# A minibinder against a bacterial MmcQ/YjbR family protein

The binder covered a surface of short strands flanked by loops rich in aromatic residues, and it also reached a C-terminal tail laden with lysine and arginine. That surface belonged to a bacterial DNA-binding protein of the MmcQ/YjbR family. All structures and binding outcomes described here were computed, and none was measured.

Target sequence: MDAEWLRKLCLSFPGTTEQIQWGYDLLFKVGGKMFAITPLEPAPVCLSFKASPETFAELTERQNIIPAPYLARAQWVGLQTRDALGHDELAELLRESYEMILAKLPKKMQEAIASGRSAGRAGRGGAGRRKKERSLEVAKKLRVGKKRKTRR

Starting binder: SKEDLRESIREVAKAIKKAIKTPAEAELLELIMKNAGDSDEQKEIFNAHREEIAKTKDGREFLQLMKILLKIFVLLNQ

The predicted pose of the binder on its target:
């Protein structure tokens, strides 16, 4: 598979948007939540997506398919080569990743996406503030270790 | 689960600590941590600093680990 094939497929899923983040990584999102990511430059993993527990276990036993680095616990798989999966199987797996993320969105947002309406923005501000506070707590724990080694 | 993602953060943080070779790399990590929960700001900070760090193989390895950390933050917060 190549990046244009991925874009055509993923953007065909209702409510899917794409963004470039962290340099040259292309992310596919539904309702603001990521379901697939592909680097646009050479990388050890060329595509990552979420899988069910059963699919994760099956896929990661195959040649050129690994648990996404540091994300095995979250059941993200990583393809090491563009041909690790056939197009029909990959298309079904990407649809399943999309559907798992879609199902976790607020029901009103799911209904808006299904009807072709734009996703609502209500509640995102509040959720974003709480996420920021929790992320800061995690960052503080990491900073304790890093302060001993960073500035001189 | 969120606890699984927190453990993943601890694991990647150990790898990042081993990969830091320069003050620029340490500063990028510090700035990313200061902006936990603000993924748009983290993206801008990362993009502004990555070019200089990417000039070496060690810097490119560090940046790959930083991208994993940023991805985990996104997953933890979504």
């Amino acid at each position: 598979m190549d990046a244009e094939w991925l874009r055509k497929l993923c953007l065909s899923f209702p409510g899917t948007t794409e963004q470039i983040q962290w340099g040259y990584d292309l992310l596919f999102k539904v309702g603001g939540k990521m379901f697939a990511i592909t680097p646009l430059e050479p990388a050890p993993v060329c595509l990552s997506f979420k899988a069910s527990p059963e699919t994760f276990a099956e896929l990661t036993e195959r040649q050129n398919i690994i648990p996404a680095p540091y994300l095995a616990r979250a059941q993200w798989v990583g393809l090491q080569t563009r041909d690790a999966l056939g197009h029909d199987e990959l298309a079904e797996l990407l649809r399943e990743s999309y559907e798992m993320i879609l199902a976790k969105l607020p029901k009103k947002m799911q209904e808006a996406i299904a009807s072709g309406r734009s996703a609502g923005r209500a509640g995102r501000g509040g959720a974003g503030r709480r996420k920021k506070e929790r992320s800061l707590e995690v960052a503080k724990k990491l900073r304790v270790g890093k302060k001993r080694k960073t500035r001189r | 689960s969120k606890e699984d993602l927190r453990e993943s953060i601890r694991e990647v943080a150990k790898a990042i600590k081993k990969a830091i070779k320069t003050p620029a790399e340490a500063e990028l990590l510090e700035l990313i941590m200061k902006n936990a929960g603000d993924s748009d700001e983290q993206k801008e900070i990362f993009n502004a600093h990555r070019e200089e760090i990417a000039k070496t193989k060690d810097g490119r390895e560090f940046l790959q680990l930083m991208k994993i950390l940023l991805k985990i933050f996104v997953l933890l917060n979504q």

The binder had 78 residues and four helices. Helix 1 lay against the target's Tyr70 and Arg73, while helix 2 met the tail. Helix 3 followed the target's Trp22 loop, and helix 4 ran past Trp22 toward Met34, Leu71 and Trp76. Each mutant was made from, and compared with, the best design up to that point, called the incumbent.

## Helices 1 and 2 and the binder's C-terminal end

The first mutant had glycine in place of Lys17, a helix 1 residue with no lasting hold on the target. After this mutation, predicted affinity held, and the starting design remained the incumbent. The pose shifted, but glycine made no steady contact either, suggesting that the lysine had contributed little.

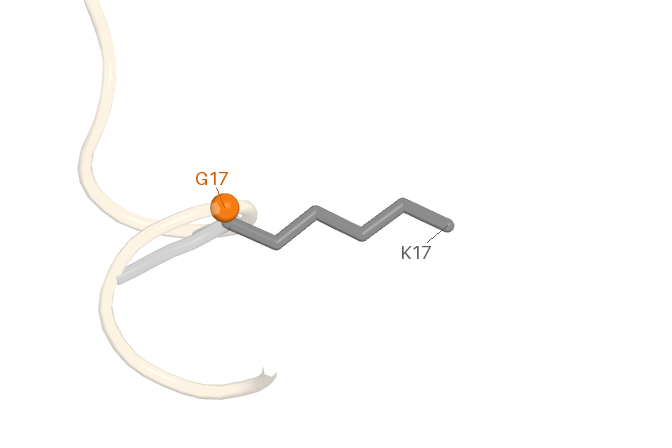
Glycine in place of Lys17, with no target residue near enough to draw; close-ups show old side chains in gray, new ones in orange and target residues in blue. Throughout, dashed lines are the polar contacts of just the one model drawn; some don't hold up in repeat predictions, and the text doesn't count them.

Next came tyrosine in place of Glu27, which grazed the target's Arg151, and isoleucine in place of Val74, which rested on the target's Trp22. The pair left the design a weaker binder by prediction and was dropped. Tyr27 found no steady partner, and Ile74 lay against the target's Gln21 and Met34. In the shifted pose, binder Gln42 met Trp22 while binder Lys71 lost it. Rearrangement around that ring may have been costly, but neither mutation was tested alone.

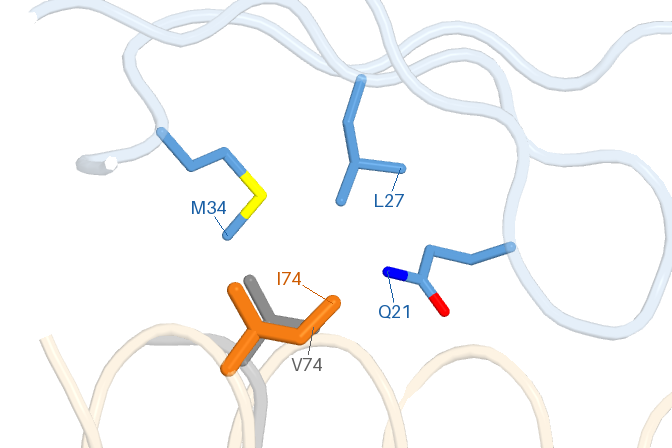
Isoleucine in place of Val74, with target Gln21, Leu27 and Met34.

Helix 1 then received serine in place of Ala13, which touched the target's Leu142, and glutamate in place of Ile16, which had no regular partner. Together they brought no real shift in predicted binding, and the incumbent stayed. The pose moved, and neither new residue engaged the target. The contact with Leu142 in the tail therefore seemed dispensable.

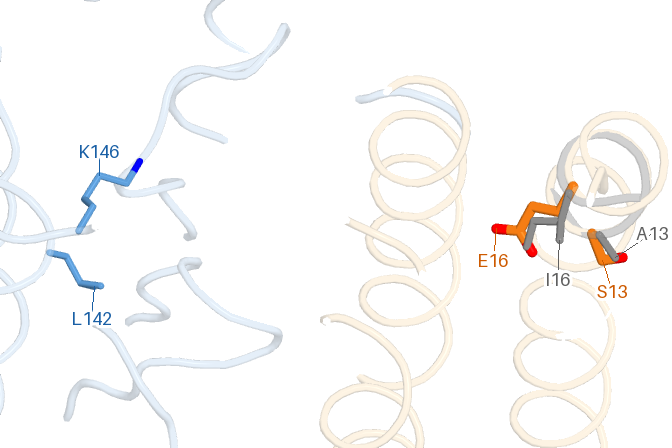
Serine in place of Ala13 and glutamate in place of Ile16, with target Leu142 and Lys146.

Another mutant had leucine in place of Gln78, the binder's last residue, which leaned on the target's Lys33 and hydrogen-bonded to the backbone of Met34. This was a predicted loss for binding, so glutamine was kept. The binder moved, and Leu78 settled against Arg134 in the target's tail. A leucine side chain cannot form hydrogen bonds, so the mutation probably removed a polar anchor.

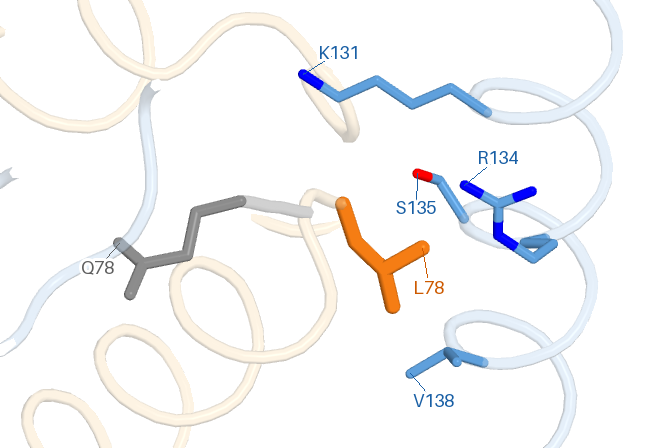
Leucine in place of Gln78, with target Lys131, Arg134, Ser135 and Val138.

## Around the target's Tyr70, Met34 and tail

The following mutation was proline in place of Ala15, which only brushed the target's Tyr70 from helix 1. As a result, predicted affinity increased, and this mutant became the incumbent. Pro15 made a firmer contact with the tyrosine. Proline often disrupts helices, but its ring also sits well against aromatic faces, which may explain the benefit here.

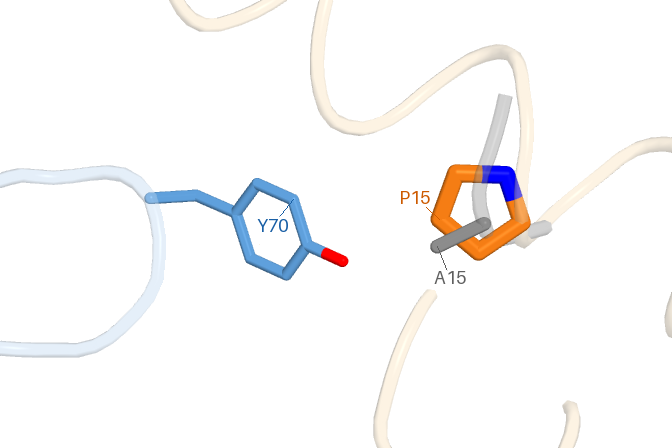
Proline in place of Ala15, with target Tyr70.

Aspartate in place of Lys2 was combined with tyrosine in place of Glu30; neither old residue held the target steadily in the incumbent. These mutations left a design expected to bind more weakly, and it was set aside. Asp2 formed a salt bridge with the target's Arg134, and Tyr30 lay along its Lys149. These contacts did not account for the decline, although they showed that extra links to the tail were no guarantee of a gain.

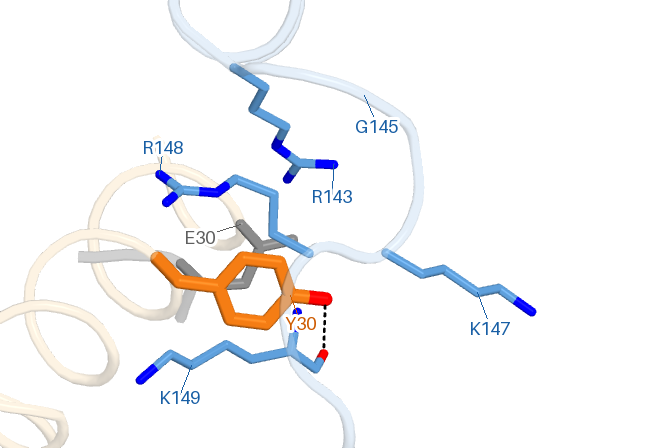
Tyrosine in place of Glu30, with target Arg143, Gly145, Lys147, Arg148 and Lys149.

Helix 4 was given phenylalanine in place of Leu75, which nestled against the target's Met34 and Trp76. What followed was a steep decline in predicted binding, and leucine stayed. The mutant could not be placed on the target with confidence, so its contacts were unknown. Plausibly, the larger, rigid ring did not fit the space that leucine filled.

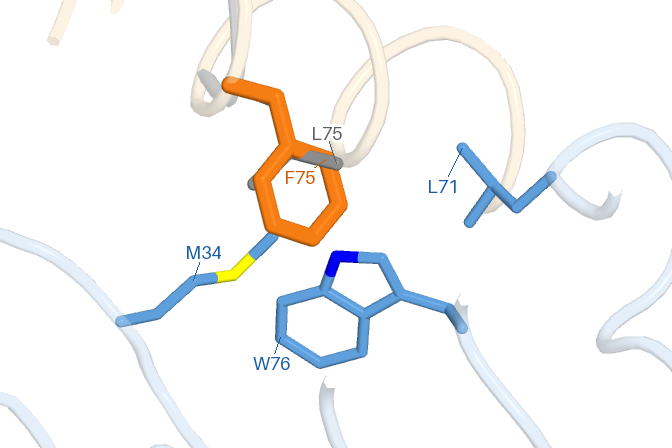
Phenylalanine in place of Leu75, overlaid on the earlier pose, with target Met34, Leu71 and Trp76.

Two binder loops changed next, with serine in place of Ile20, which had no steady contact, and lysine in place of Ala36, which touched the target's Ser135 and Leu136. The combination was a loss for modelled binding and was discarded. Neither new residue gripped the target, and the pose shifted. Binder Ile32 and Gln42 reached the target's Trp22, while Lys43, Arg50 and Lys67 lost contacts around it. Repulsion between Lys36 and the basic tail was one possible cause, and loss of Ile20 from the binder's own packing was another.

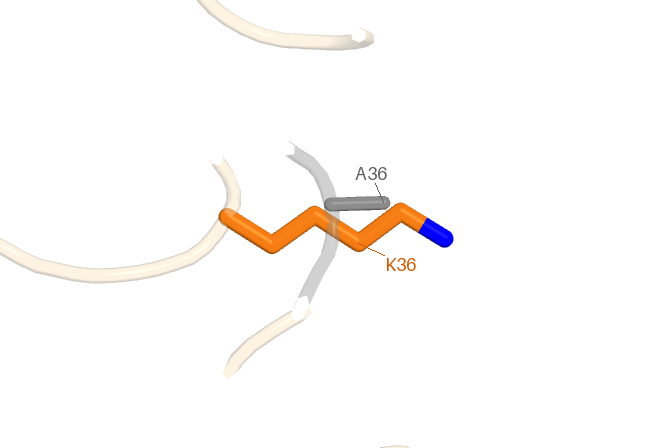
Lysine in place of Ala36, with no target residue near enough to draw.

## The target's Trp22 loop and the helices around it

In helix 3, tyrosine was put in place of Phe46, which lay against the target's Trp22. Computed affinity held about level, and the incumbent was unchanged. Tyr46 kept the same contact, so the aromatic ring apparently did the work and the added hydroxyl mattered little.

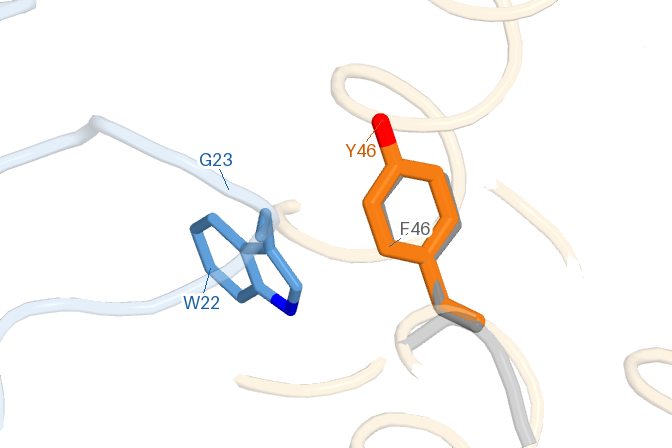
Tyrosine in place of Phe46, with target Trp22 and Gly23.

The next mutant had leucine in place of Met33, which touched the target's Ala139 and Leu142, and phenylalanine in place of Leu69, which had no stable target partner. This left the design a weaker binder in the prediction, and neither mutation was kept. Leu33 retained both contacts and added the target's Arg143, while Phe69 reached Leu142. Again, more contact with the tail accompanied a decline that the contacts themselves did not explain.

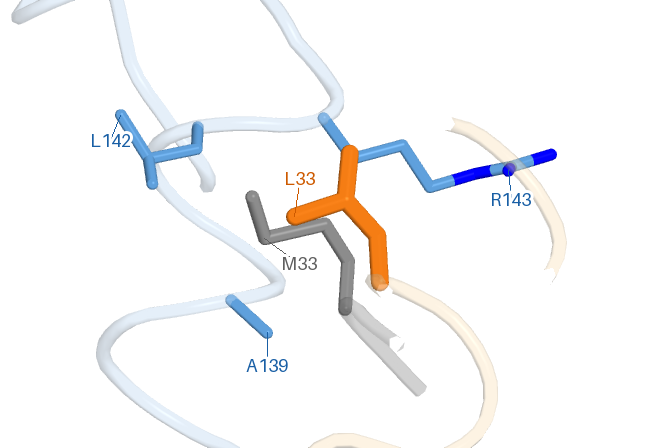
Leucine in place of Met33, with target Ala139, Leu142 and Arg143.

Helix 3 then took aspartate in place of Lys43, which rested on the target's Gln21. The result was a large improvement in predicted binding, and the mutant took over as incumbent. In a shifted pose, Asp43 touched both Gln21 and Trp22 and hydrogen-bonded to the Trp22 backbone, while binder Leu75 gained contact with the target's Leu71. A short carboxylate side chain can accept a hydrogen bond from a backbone NH, which a lysine side chain cannot do. That bond likely helped to seat the binder on the loop.

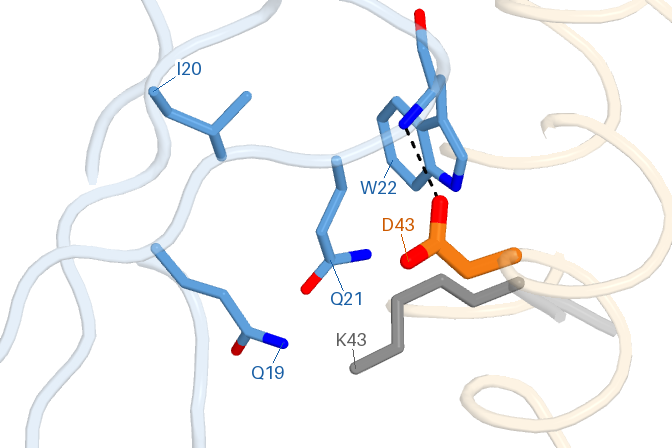
Aspartate in place of Lys43, with target Gln19, Ile20, Gln21 and Trp22.

Isoleucine in place of Glu7, which lay against the target's Arg73, came together with leucine in place of Val74, which now touched the target's Trp22 and Met34. The pair was a predicted gain for binding and was carried forward. Both residues kept their partners. Leucine suits a helix better than the β-branched valine or the isoleucine tried there earlier, and Ile7 may have covered the nonpolar stem of Arg73. The credit could not be divided between them.

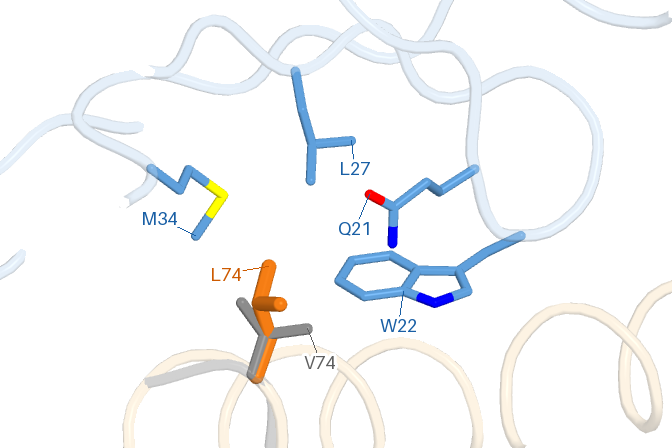
Leucine in place of Val74, with target Gln21, Trp22, Leu27 and Met34.

## Along helix 4 and beside the target's Arg73

Early in helix 4, tryptophan went in place of Arg60, which had no consistent target contact. With this mutation, predicted affinity held, and the incumbent stood. The pose shifted and Trp60 reached the target's Pro44, a contact probably too peripheral to matter.

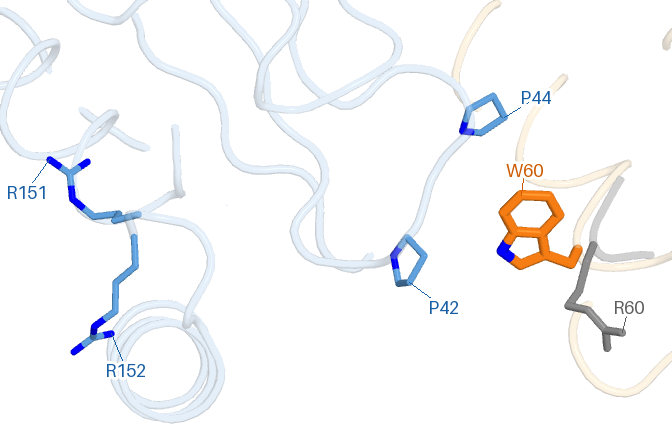
Tryptophan in place of Arg60, with target Pro42, Pro44, Arg151 and Arg152.

Further along came proline in place of Lys67, which lay on the target's Trp22 and formed a salt bridge with its Asp25. It left the design a far weaker binder by prediction and was rejected. Pro67 touched Trp22 and Tyr24, and binder Lys71 took over the salt bridge. However, the pose shifted, and binder Ile72 and Leu75 both lost the target's Leu71. Proline lacks the backbone NH that a helix needs, so it probably distorted helix 4, which carried much of the interface.

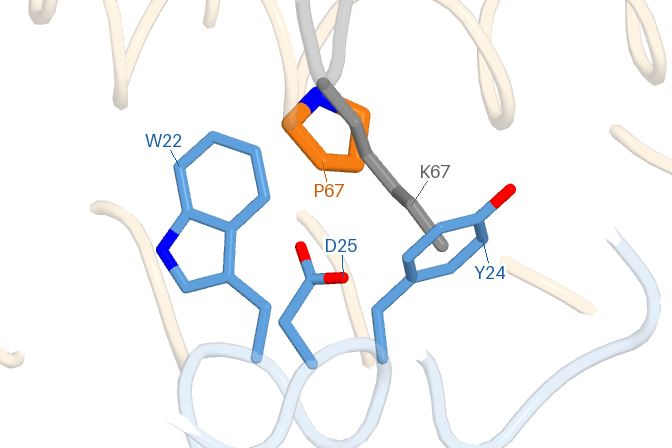
Proline in place of Lys67, with target Trp22, Tyr24 and Asp25.

Helix 1 received lysine in place of Glu11, which touched the target's Tyr70 and was salt-bridged to its Arg73. The charge reversal produced no appreciable shift in modelled binding and was not adopted. Lys11 still lay on Tyr70, and as the pose adjusted, binder Asp4 paired with Arg73. That replacement salt bridge may have made up for the lost one.

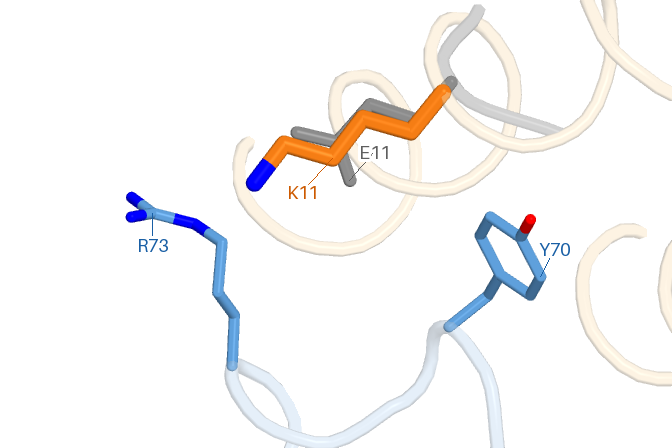
Lysine in place of Glu11, with target Tyr70 and Arg73.

Another mutant combined glutamate in place of Asp43, which touched the target's Gln21 and bonded to its Trp22 backbone, with lysine in place of Leu75, which sat against its Met34, Leu71 and Trp76. This was a heavy predicted loss for binding, and the incumbent remained. Glu43 hydrogen-bonded to Gln21 instead of the Trp22 backbone, Lys75 lost Leu71, and binder Gln78 traded its bonds to the target's Lys33 and Met34 for one to Gly32. A charge on a hydrophobic patch and an overlong acid were both plausible causes, and this mutant could not separate them.

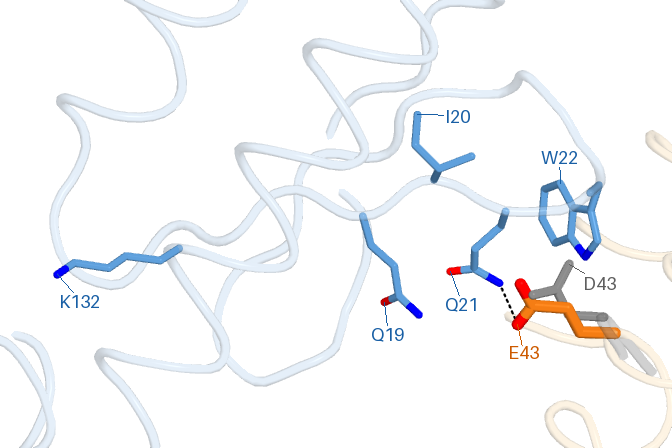
Glutamate in place of Asp43, with target Gln19, Ile20, Gln21, Trp22 and Lys132.

Leucine was also tried in place of Gln64, a helix 4 residue that skimmed the target's Pro44. Predicted affinity stayed about where it was, and glutamine was retained. The pose shifted and Leu64 met Pro44 more fully. As with Trp60, covering this proline seemed to offer little.

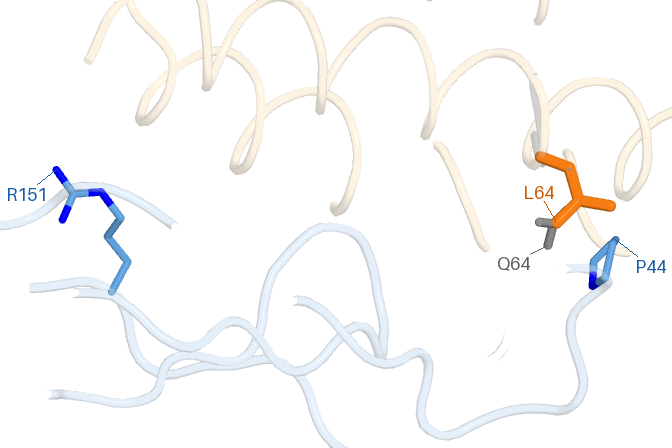
Leucine in place of Gln64, with target Pro44 and Arg151.

## The interface as a whole

The best design carried proline in place of Ala15, aspartate in place of Lys43, isoleucine in place of Glu7 and leucine in place of Val74. It was predicted to bind far better than the starting design, with a confidently modelled interface.

Final binder: SKEDLRISIREVAKPIKKAIKTPAEAELLELIMKNAGDSDEQDEIFNAHREEIAKTKDGREFLQLMKILLKIFLLLNQ

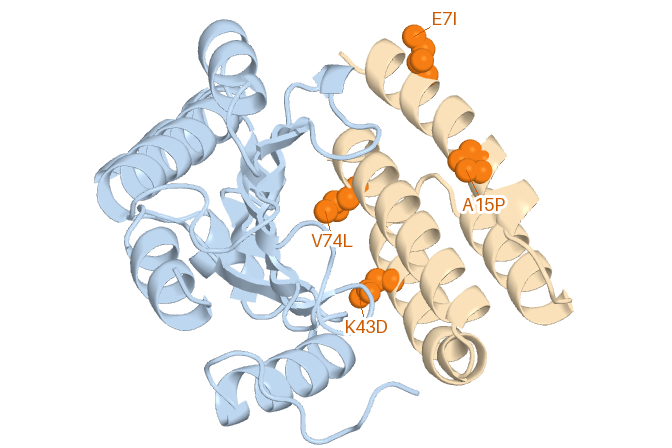
The final complex, with the target in pale blue, the binder in pale orange and the side chains that differ from the start as orange spheres.

The predictions favored a binder that enclosed the target's Trp22, using an aromatic ring at position 46, the nonpolar stems of Lys67 and Lys71, and leucines at 70 and 74. Aspartate at 43, bonded to the Trp22 backbone, gave the largest predicted gain. The target's Met34, Leu71 and Trp76 were best served by leucine at binder position 75, with Gln78 bonding to the nearby backbone.

On helix 1, the predictions favored proline at 15, near the target's Tyr70, and accepted either charge at 11. Isoleucine at 7, like leucine at 74, was supported only as part of their pair.

Added contacts with the target's Pro44 or basic tail brought no predicted benefit. The computed results argued against proline at binder position 67, leucine at 78, and a bulky ring or, less certainly, a charge at 75.